The surface covered by this antibody lay on bacterial 30S ribosomal protein S23, where two helical stretches and their adjoining loops presented a mix of small hydrophobic patches, polar side chains and exposed backbone.

The target sequence: MRDYRKLSVWHKAHTLTLAIYETTQGFPSSERFGLVPQMRRAASSAPSNLAEGCGRGSDADFARFVRIAAGSVNELEYQCLLARDLHYLPAAHADERMRECAEIRRMLVGLLSSLAPPTPHPPSPRSTPPDEDAR

The starting antibody Fv: VH: EVQLVQSGAEVKKPGSSVKVSCKASGYDFTRYYIHWVRQAPGQGLEWIGEIGFLVDLAKYNQKFKDRATLTVDKSTSTAYMELSSLRSEDTAVYYCARDLRGGGGVGFAVWGQGTLVTVSS VL: DIQMTQSPSSVSASVGDRVTITCKASQSISNFLAWYQQKPGKSPKLLIYKASNLASGVPSRFSDSGSGTDFTLTISSLQPEDFATYFCQQLNSEPLTFGGGTKVEIK

This is the structural model for those sequences.
């Protein structure tokens, strides 16, 4: 079993989750039961799934949770774009959160590639070599 | 009562450093960004940077990035701005300020009283 | 960097006058604009945030109009306590930037 606290991508996902909790405090009260909890759920889902995957007994199970975390990061990135376009966030804040999502996504893709078996098969859409940020 | 209370005036020589403190009270310090702004005598306002307490990373105006360091101490609810390699044009009143809302980006509703930093030989 | 061009740099006015101050951003800042009042030796005071919202305790004679790049602060009937310097600030993009200020003086 892995210790999720040793994963650099887990630390970045946790920091982003805290940033989303700070960021969403400024949203209109009309979003208290709408976009606010949705964004907080998407943000916290990424490090939660990484932690759960670390508790699994195989690389295949771990990779499944890493993919779920990547999906949550994509959802959060869209929600940051939406918040910017709705004028809930200044561009500086929204663009920073979106860059953080992109960095985490690159790291998750790299992590998935490192879990793939080393076989001479045609590349799959998800087996691209990891970029430098994913490590 | 929401307050930001800054350290006292300082006189510094060129080439030295100054560290200004800003103690927050009357609210949950961890829910807001602290901004630093300066105003040279008879001049306008210039933003130095911001720092949040949950995300312990500062952002800086590029003009100050090489010389300014923003930090926080959660245990004392205090923010700090350090400016190094001081020059005479750094003579200004330095303010800390808090955004109206958590999450930021709306306007600075609470200001410290200001700290005069004089840089002279 | 987004330049905030504030005009006029000063205005002489009498009590009761209508005073307008303009602020132009070099790029769109949506509605992320604030206005401040500053009296000599004092910290700035927030008047208006997000382009149209009065801060708590600010009299209704203060108002703003505009969005995007062009903003106007209006004091509908100038009072003795309104003689001060006024600044706009954009909060949309970093670095956050202020206008150069408008000094409102007694005629």
């Amino acid at each position: 079993m892995r210790d999720y606290r040793k994963l650099s991508v887990w630390h970045k996902a946790h920091t982003l989750t805290l940033a989303i909790y700070e960021t969403t405090q400024g949203f209109p009260s009309s979003e208290r039961f709408g976009l606010v909890p949705q964004m907080r759920r998407a943000a916290s889902s990424a490090p939660s799934n990484l932690a759960e995957g670390c508790g699994r007994g195989s690389d295949a199970d771990f990779a499944r949770f890493v993919r779920i975390a990547a999906g949550s990061v994509n959802e959060l990135e869209y929600q940051c774009l939406l918040a910017r376009d709705l004028h809930y966030l200044p561009a500086a804040h929204a663009d920073e959160r979106m860059r953080e999502c992109a960095e985490i996504r690159r790291m998750l893709v790299g992590l998935l590639s490192s879990l793939a078996p080393p076989t001479p098969h045609p590349p799959s859409p998800r087996s691209t070599p990891p970029d430098e940020d994913a490590r | 009562e929401v307050q930001l209370v800054q350290s006292g005036a300082e006189v510094k020589k060129p080439g030295s450093s100054v560290k200004v403190s800003c103690k927050a009270s009357g609210y949950d310090f961890t829910r807001y960004y602290i901004h630093w702004v300066r105003q040279a005598p008879g001049q306008g306002l210039e933003w130095i940077g911001e720092i949040g307490f949950l995300v312990d990373l500062a952002k800086y105006n590029q003009k100050f990035k090489d010389r300014a360091t923003l930090t926080v101490d959660k245990s004392t609810s205090t923010a700090y701005m350090e400016l190094s390699s001081l020059r005479s044009e750094d003579t200004a009143v330095y303010y800390c300020a808090r955004d109206l809302r958590g999450g930021g980006g709306v306007g600075f509703a609470v200001w410290g009283q200001g700290t005069l930093v004089t840089v002279s030989s | 960097d987004i330049q905030m061009t504030q005009s006029p740099s000063s205005v002489s006015a009498s009590v009761g006058d209508r005073v307008t101050i303009t602020c132009k951003a070099s790029q769109s800042i949506s509605n992320f604009l604030a206005w401040y009042q500053q009296k000599p030796g004092k910290s700035p005071k927030l008047l208006i945030y997000k382009a149209s919202n009065l801060a708590s305790g600010v009299p209704s004679r203060f108002s703003d109009s505009g969005s995007g790049t062009d903003f106007t602060l209006t004091i509908s009937s100038l009072q003795p306590e309104d003689f001060a310097t006024y600044f706009c600030q954009q909060l949309n993009s970093e670095p956050l930037t202020f206008g150069g200020g408008t000094k409102v003086e007694i005629k």

All structures and binding outcomes here were computed, and none came from experiment. Residues were numbered sequentially along each chain, without an antibody numbering scheme.

At the start, the heavy chain covered the target from Thr15 to Gly26 and reached across to its His93 and Glu96. The light chain met the target from His87 to Ala92. Each design was compared with the reference, the best design up to that point.

## Design 1: heavy-chain p.Arg31Val

Heavy-chain Arg31, in CDR-H1, lay against target Gln25 and hydrogen-bonded to it. With valine there, the antibody was predicted to bind far more weakly, and the reference stood. The variant could not be placed reliably on the target. A short, branched side chain may have been unable to reach Gln25, though that hardly explained so large a loss.

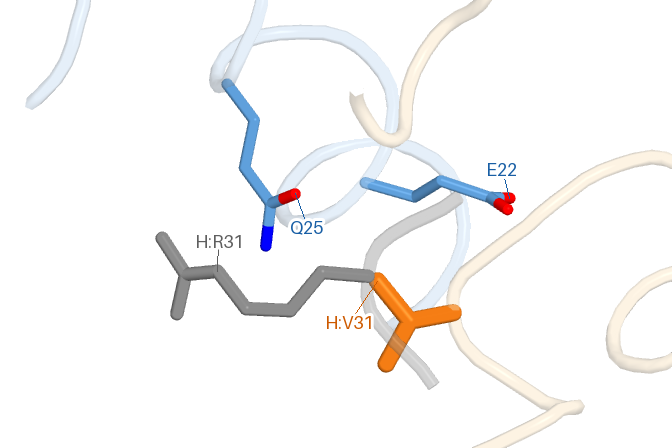
Heavy-chain p.Arg31Val beside target Glu22 and Gln25, with the old side chain gray, the new one orange and target residues blue. Throughout, dashed lines are the polar contacts of just the one model drawn; some don't hold up in repeat predictions, and the text doesn't count them.

## Design 2: heavy-chain p.Val55Ala and p.Gly103Asp

Heavy-chain Val55, in CDR-H2, touched target Thr15 and Ala19. In CDR-H3, the backbone of heavy-chain Gly103 hydrogen-bonded to target His93 and to the backbone of target Glu22. Changing them to alanine and aspartate was inferior by the score, and neither mutation was kept. No dependable pose emerged. An acid near target Glu22 could have been unfavorable, but this design could not separate the two mutations.

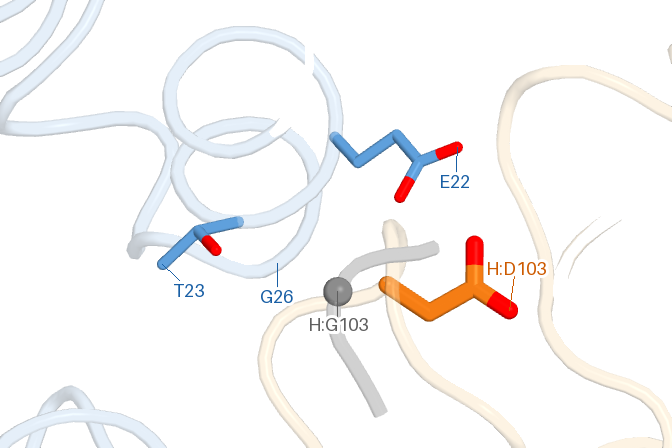
Heavy-chain p.Gly103Asp, superimposed on the reference pose, with target Glu22, Thr23 and Gly26.

## Design 3: light-chain p.Glu94Phe

In CDR-L3, light-chain Glu94 rested against target Ala92. The phenylalanine variant was predicted to bind far more tightly and became the reference. Its ring contacted both Ala92 and His93 of the target, and probably suited a methyl group and a histidine ring better than a charged carboxylate had. The gain came even though heavy-chain Arg31 lost its hydrogen bond to target Gln25 and heavy-chain Arg101 lost its packing against target Gly26.

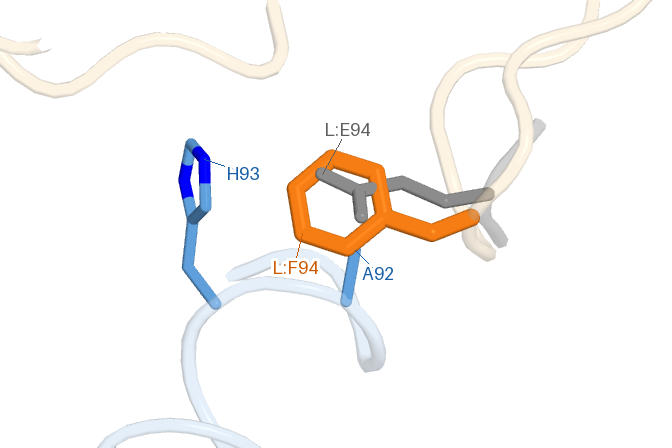
Light-chain p.Glu94Phe with target Ala92 and His93.

## Design 4: light-chain p.Asn31Ser

Light-chain Asn31, in CDR-L1, only grazed target His87. Serine left predicted binding about the same and was not adopted. It made no lasting target contact, while heavy-chain Arg31 regained its bond to target Gln25. This light-chain position apparently contributed little.

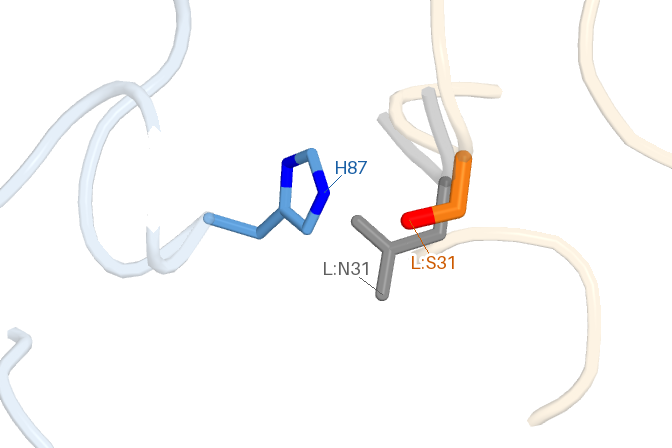
Light-chain p.Asn31Ser with target His87.

## Design 5: heavy-chain p.Phe53Tyr and p.Gly104Arg

Heavy-chain Phe53, in CDR-H2, brushed target Glu22, and heavy-chain Gly104, in CDR-H3, brushed target His93. The tyrosine and arginine pair was far inferior by the score and was dropped. The tyrosine found no stable contact, and the arginine lay against target Gly26. Hydrogen bonds disappeared between heavy-chain Glu50 and target His93, and between the heavy-chain Leu54 backbone and target Glu22. Either mutation might have disturbed those neighbors.

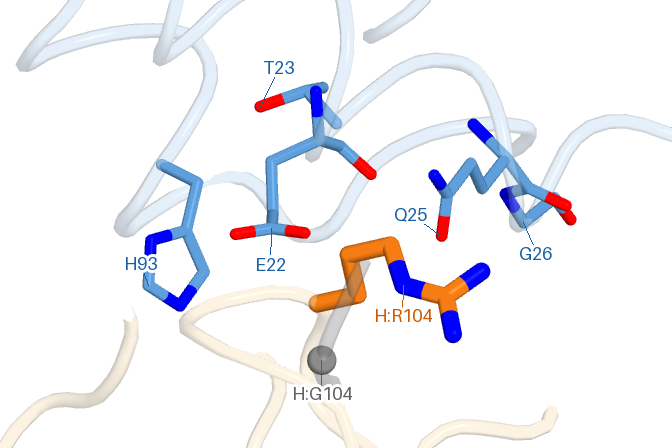
Heavy-chain p.Gly104Arg with target Glu22, Thr23, Gln25, Gly26 and His93.

## Design 6: heavy-chain p.Gly103Tyr

Tyrosine replaced heavy-chain Gly103, whose backbone bonded to target Glu22 and His93. This design was predicted to bind far more weakly, leaving the reference unchanged. The ring touched target Glu22 and Arg97, but the backbone bonds were gone and the antibody had shifted. Glycine, having no side chain, probably let the loop come close enough to form them.

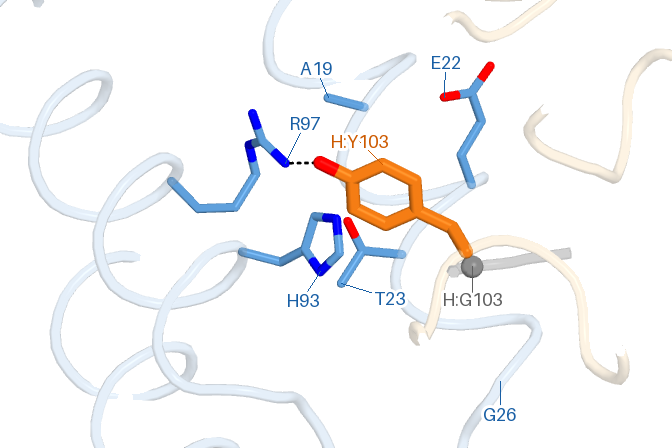
Heavy-chain p.Gly103Tyr with target Ala19, Glu22, Thr23, Gly26, His93 and Arg97.

## Design 7: heavy-chain p.Arg31His

In the reference, heavy-chain Arg31 now made only glancing contact with target Gln25. Histidine was about equal by the score and was not carried forward. It lay against Gln25 and hydrogen-bonded to it, so added contacts did not ensure a predicted gain. An exposed hydrogen bond may simply have replaced one to water.

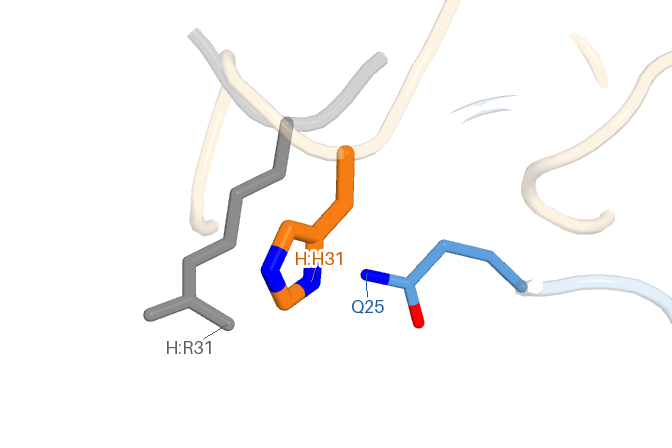
Heavy-chain p.Arg31His with target Gln25.

## Design 8: heavy-chain p.Gly103Thr and light-chain p.Phe32Leu

Threonine replaced the backbone-bonding heavy-chain Gly103, and leucine replaced light-chain Phe32, whose CDR-L1 ring covered target His87, Leu89 and Pro90. The pair was predicted to bind more weakly and was set aside.

The threonine only skimmed target Thr23, Gly26, Tyr88 and Pro90, and the leucine scarcely reached target Ala91. Light-chain Asn92 lost its bonds to that alanine, although heavy-chain Arg31 and Leu57 gained contacts with target Phe27 and Ala19, respectively. Both mutations plausibly loosened the fit, in unknown shares.

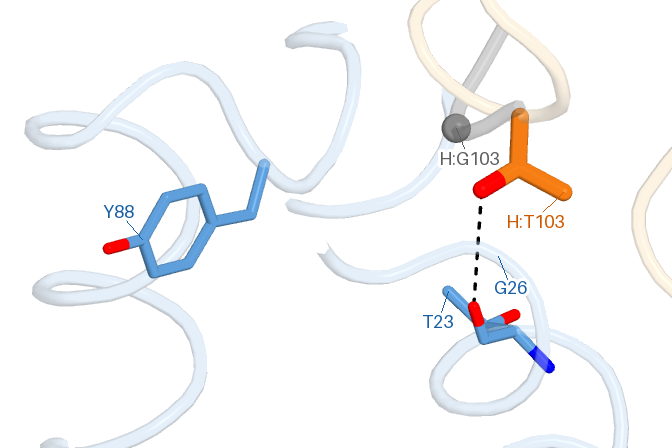
Heavy-chain p.Gly103Thr with target Thr23, Gly26 and Tyr88, the reference overlaid on the variant's pose.

## Design 9: heavy-chain p.Arg31Tyr

Heavy-chain Arg31, still just brushing target Gln25, became tyrosine. Predicted binding was essentially unchanged, and the reference stayed. The ring spread over target Tyr21, Glu22 and Gln25, while heavy-chain Leu54 and Arg101 gained packing against target Leu18 and Gly26, respectively. The contacts did not explain why no benefit followed.

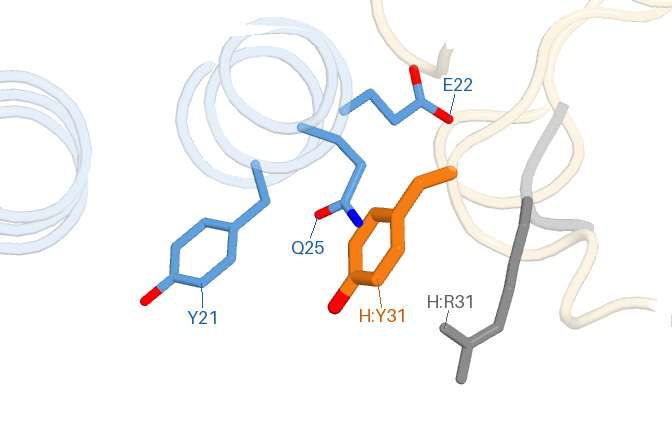
Heavy-chain p.Arg31Tyr with target Tyr21, Glu22 and Gln25.

## Design 10: heavy-chain p.Val55Tyr and p.Val106Phe

Two heavy-chain valines became aromatic: Val55, which now touched target Leu18, and Val106 in CDR-H3, which had no consistent target contact. The design was superior by the score and became the reference.

The tyrosine spanned target Thr15, Leu18 and Ala19, and the phenylalanine reached target Gly26. Heavy-chain Arg31 regained its bond to target Gln25, and heavy-chain Leu54 traded its backbone bond to target Glu22 for contact with target Leu18. The rings may have covered more surface, but neither was tested alone.

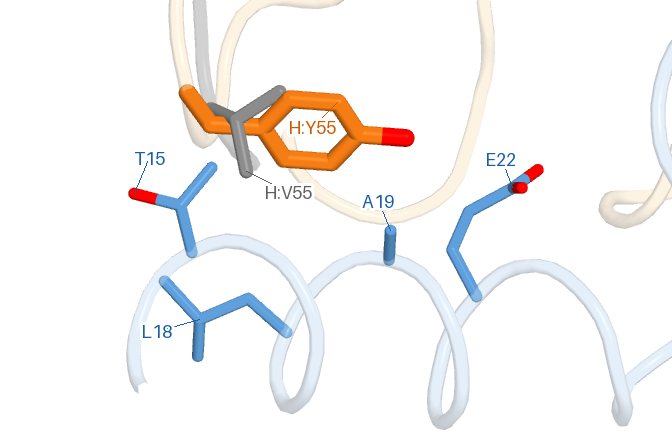
Heavy-chain p.Val55Tyr with target Thr15, Leu18, Ala19 and Glu22.

## Design 11: heavy-chain p.Arg31Tyr and p.Asp99Phe

Heavy-chain Arg31 now held target Gln25 through packing and through backbone and side-chain hydrogen bonds. Heavy-chain Asp99, in CDR-H3, had no regular target partner. With tyrosine and phenylalanine in their places, the antibody was predicted to bind more weakly, and both were discarded.

The tyrosine met target Leu18 and Glu22, and the phenylalanine met target His93. However, heavy-chain Leu54 and Tyr55 lost some packing, and heavy-chain Gly103 lost its bond to the target Glu22 backbone. The added bulk may have displaced better contacts than it made.

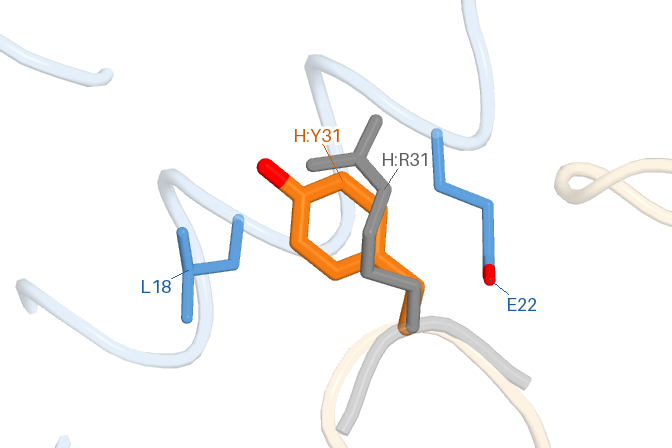
Heavy-chain p.Arg31Tyr with target Leu18 and Glu22, the reference overlaid on the variant's pose.

## Design 12: heavy-chain p.Gly102Asp and p.Gly103Ser

Heavy-chain Gly102 lightly touched target Glu22, Gln25 and Gly26, while its neighbor Gly103 bonded to target Glu22 and His93. Substituting aspartate and serine was far inferior by the score, so the glycines stayed. There was no trustworthy pose to inspect. The loop may have needed glycine's small size or backbone freedom at one or both positions.

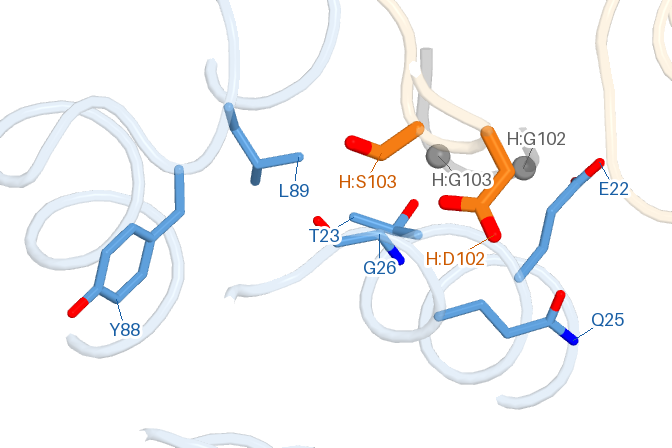
Heavy-chain p.Gly102Asp and p.Gly103Ser with target Glu22, Thr23, Gln25, Gly26, Tyr88 and Leu89.

## Design 13: heavy-chain p.Gly103Asp

This time aspartate alone replaced heavy-chain Gly103, the partner of target Glu22 and His93. The variant was predicted to bind far more weakly and was not kept. The antibody moved, leaving the aspartate only grazing target Gly26. Heavy-chain Arg31 lost its packing and backbone bond with target Gln25, and heavy-chain Phe106 came off target Gly26. Because neutral tyrosine had also fared poorly here, crowding or backbone strain seemed likelier than charge alone.

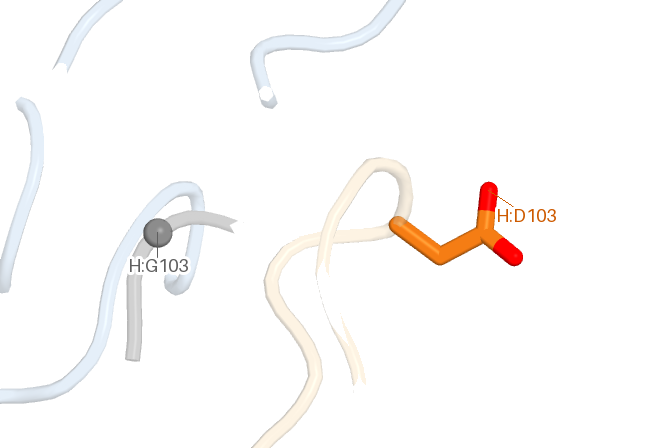
Heavy-chain p.Gly103Asp, the reference overlaid on the variant's pose, with no target residue near enough to draw.

## Design 14: heavy-chain p.Leu54Tyr and p.Gly103Lys

Heavy-chain Leu54, in CDR-H2 against target Leu18, became tyrosine, and heavy-chain Gly103, bonded to target Glu22 and His93, became lysine. By the score this design was far inferior, and the reference held.

In a shifted pose, the tyrosine reached target His11 and Lys12. The lysine touched target Ala19 and formed a salt bridge with target Glu100, but sat against the like-charged target Arg97. Other polar contacts appeared, yet they apparently could not replace the glycine's backbone bonds and the lost hold of heavy-chain Arg31 on target Gln25.

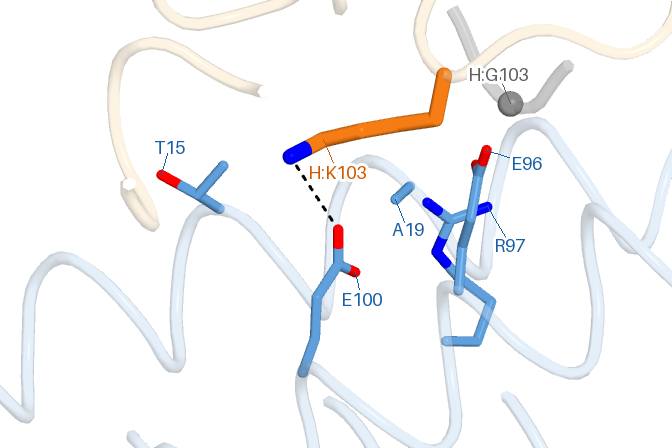
Heavy-chain p.Gly103Lys with target Thr15, Ala19, Glu96, Arg97 and Glu100, the reference overlaid on the variant's pose.

## Design 15: heavy-chain p.Arg31Glu and p.Tyr55Ala

Heavy-chain Arg31, bonded to target Gln25, became glutamate, and heavy-chain Tyr55, covering target Thr15, Leu18 and Ala19, became alanine. The pair was predicted to bind more tightly and became the reference.

The glutamate still touched Gln25, without hydrogen bonds. The alanine kept contact with Leu18 and Ala19, and its backbone bonded to target Glu22, as did that of heavy-chain Leu54. Heavy-chain Tyr33 gained a bond to target Thr23, and heavy-chain Glu50 settled against target His93. The smaller residue may have let CDR-H2 sit closer, although neither mutation could be credited alone.

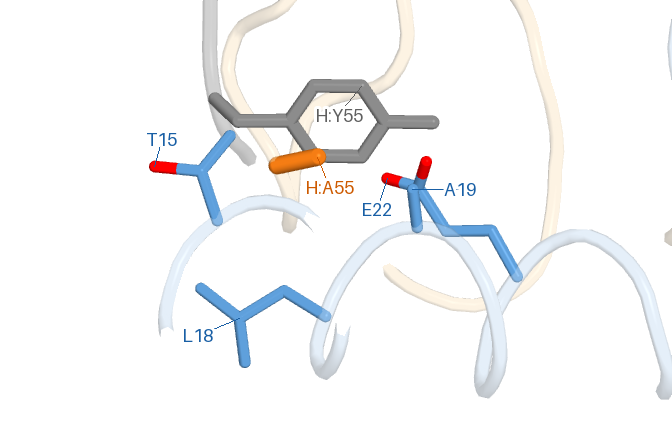
Heavy-chain p.Tyr55Ala with target Thr15, Leu18, Ala19 and Glu22.

## Design 16: heavy-chain p.Tyr33Glu

Heavy-chain Tyr33, in CDR-H1, lay against target Glu22 and His93 and hydrogen-bonded to target Thr23. Glutamate was inferior by the score and was not retained. Those contacts gave way to a negative charge near target Glu22, and heavy-chain Lys59 came near the like-charged target Arg99. Lost ring packing and repulsion probably both contributed.

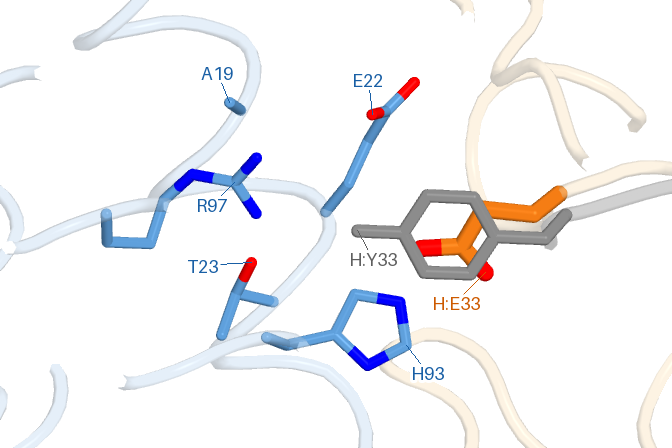
Heavy-chain p.Tyr33Glu with target Ala19, Glu22, Thr23, His93 and Arg97.

## What the predictions favored

Design 15 was the best overall and was predicted to bind far more tightly than the start. Relative to that start, it carried light-chain p.Glu94Phe and heavy-chain p.Arg31Glu, p.Val55Ala and p.Val106Phe.

Its sequence: VH: EVQLVQSGAEVKKPGSSVKVSCKASGYDFTEYYIHWVRQAPGQGLEWIGEIGFLADLAKYNQKFKDRATLTVDKSTSTAYMELSSLRSEDTAVYYCARDLRGGGGFGFAVWGQGTLVTVSS VL: DIQMTQSPSSVSASVGDRVTITCKASQSISNFLAWYQQKPGKSPKLLIYKASNLASGVPSRFSDSGSGTDFTLTISSLQPEDFATYFCQQLNSFPLTFGGGTKVEIK

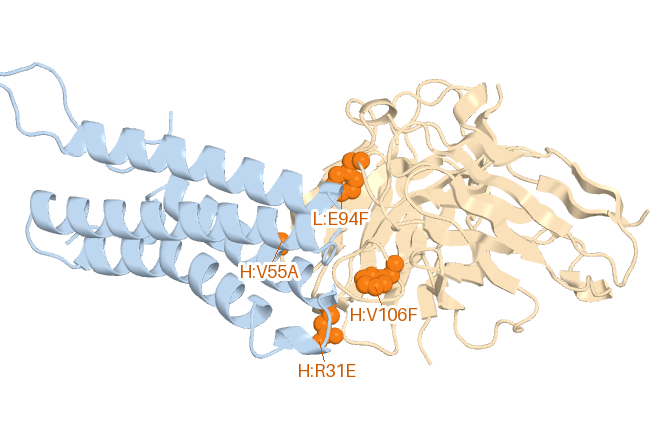
The final complex, with the target pale blue, the antibody pale orange and side chains that differ from the start as orange spheres.

The predictions favored a close backbone fit. Heavy-chain Gly102 and Gly103 bonded to the target backbone at Gly26 and Glu22, the backbones of heavy-chain Leu54 and Ala55 engaged target Glu22, and light-chain Asn92 paired with target Ala91 and Ala92.

Around these bonds, they favored aromatic rings. The clearest cases were light-chain Phe94, over target Ala92, His93 and Glu96, and heavy-chain Tyr33, against target Glu22 and His93. Support for light-chain Phe32 and heavy-chain Phe106 came only from paired mutations. Heavy-chain position 55 appeared in improved designs as both tyrosine and alanine, and heavy-chain position 31 accepted several side chains, though valine fared poorly in the starting design.

The predictions argued against an acid at heavy-chain position 33 or light-chain position 94 and, most consistently, against replacing heavy-chain Gly103, even when the new side chain made contacts of its own.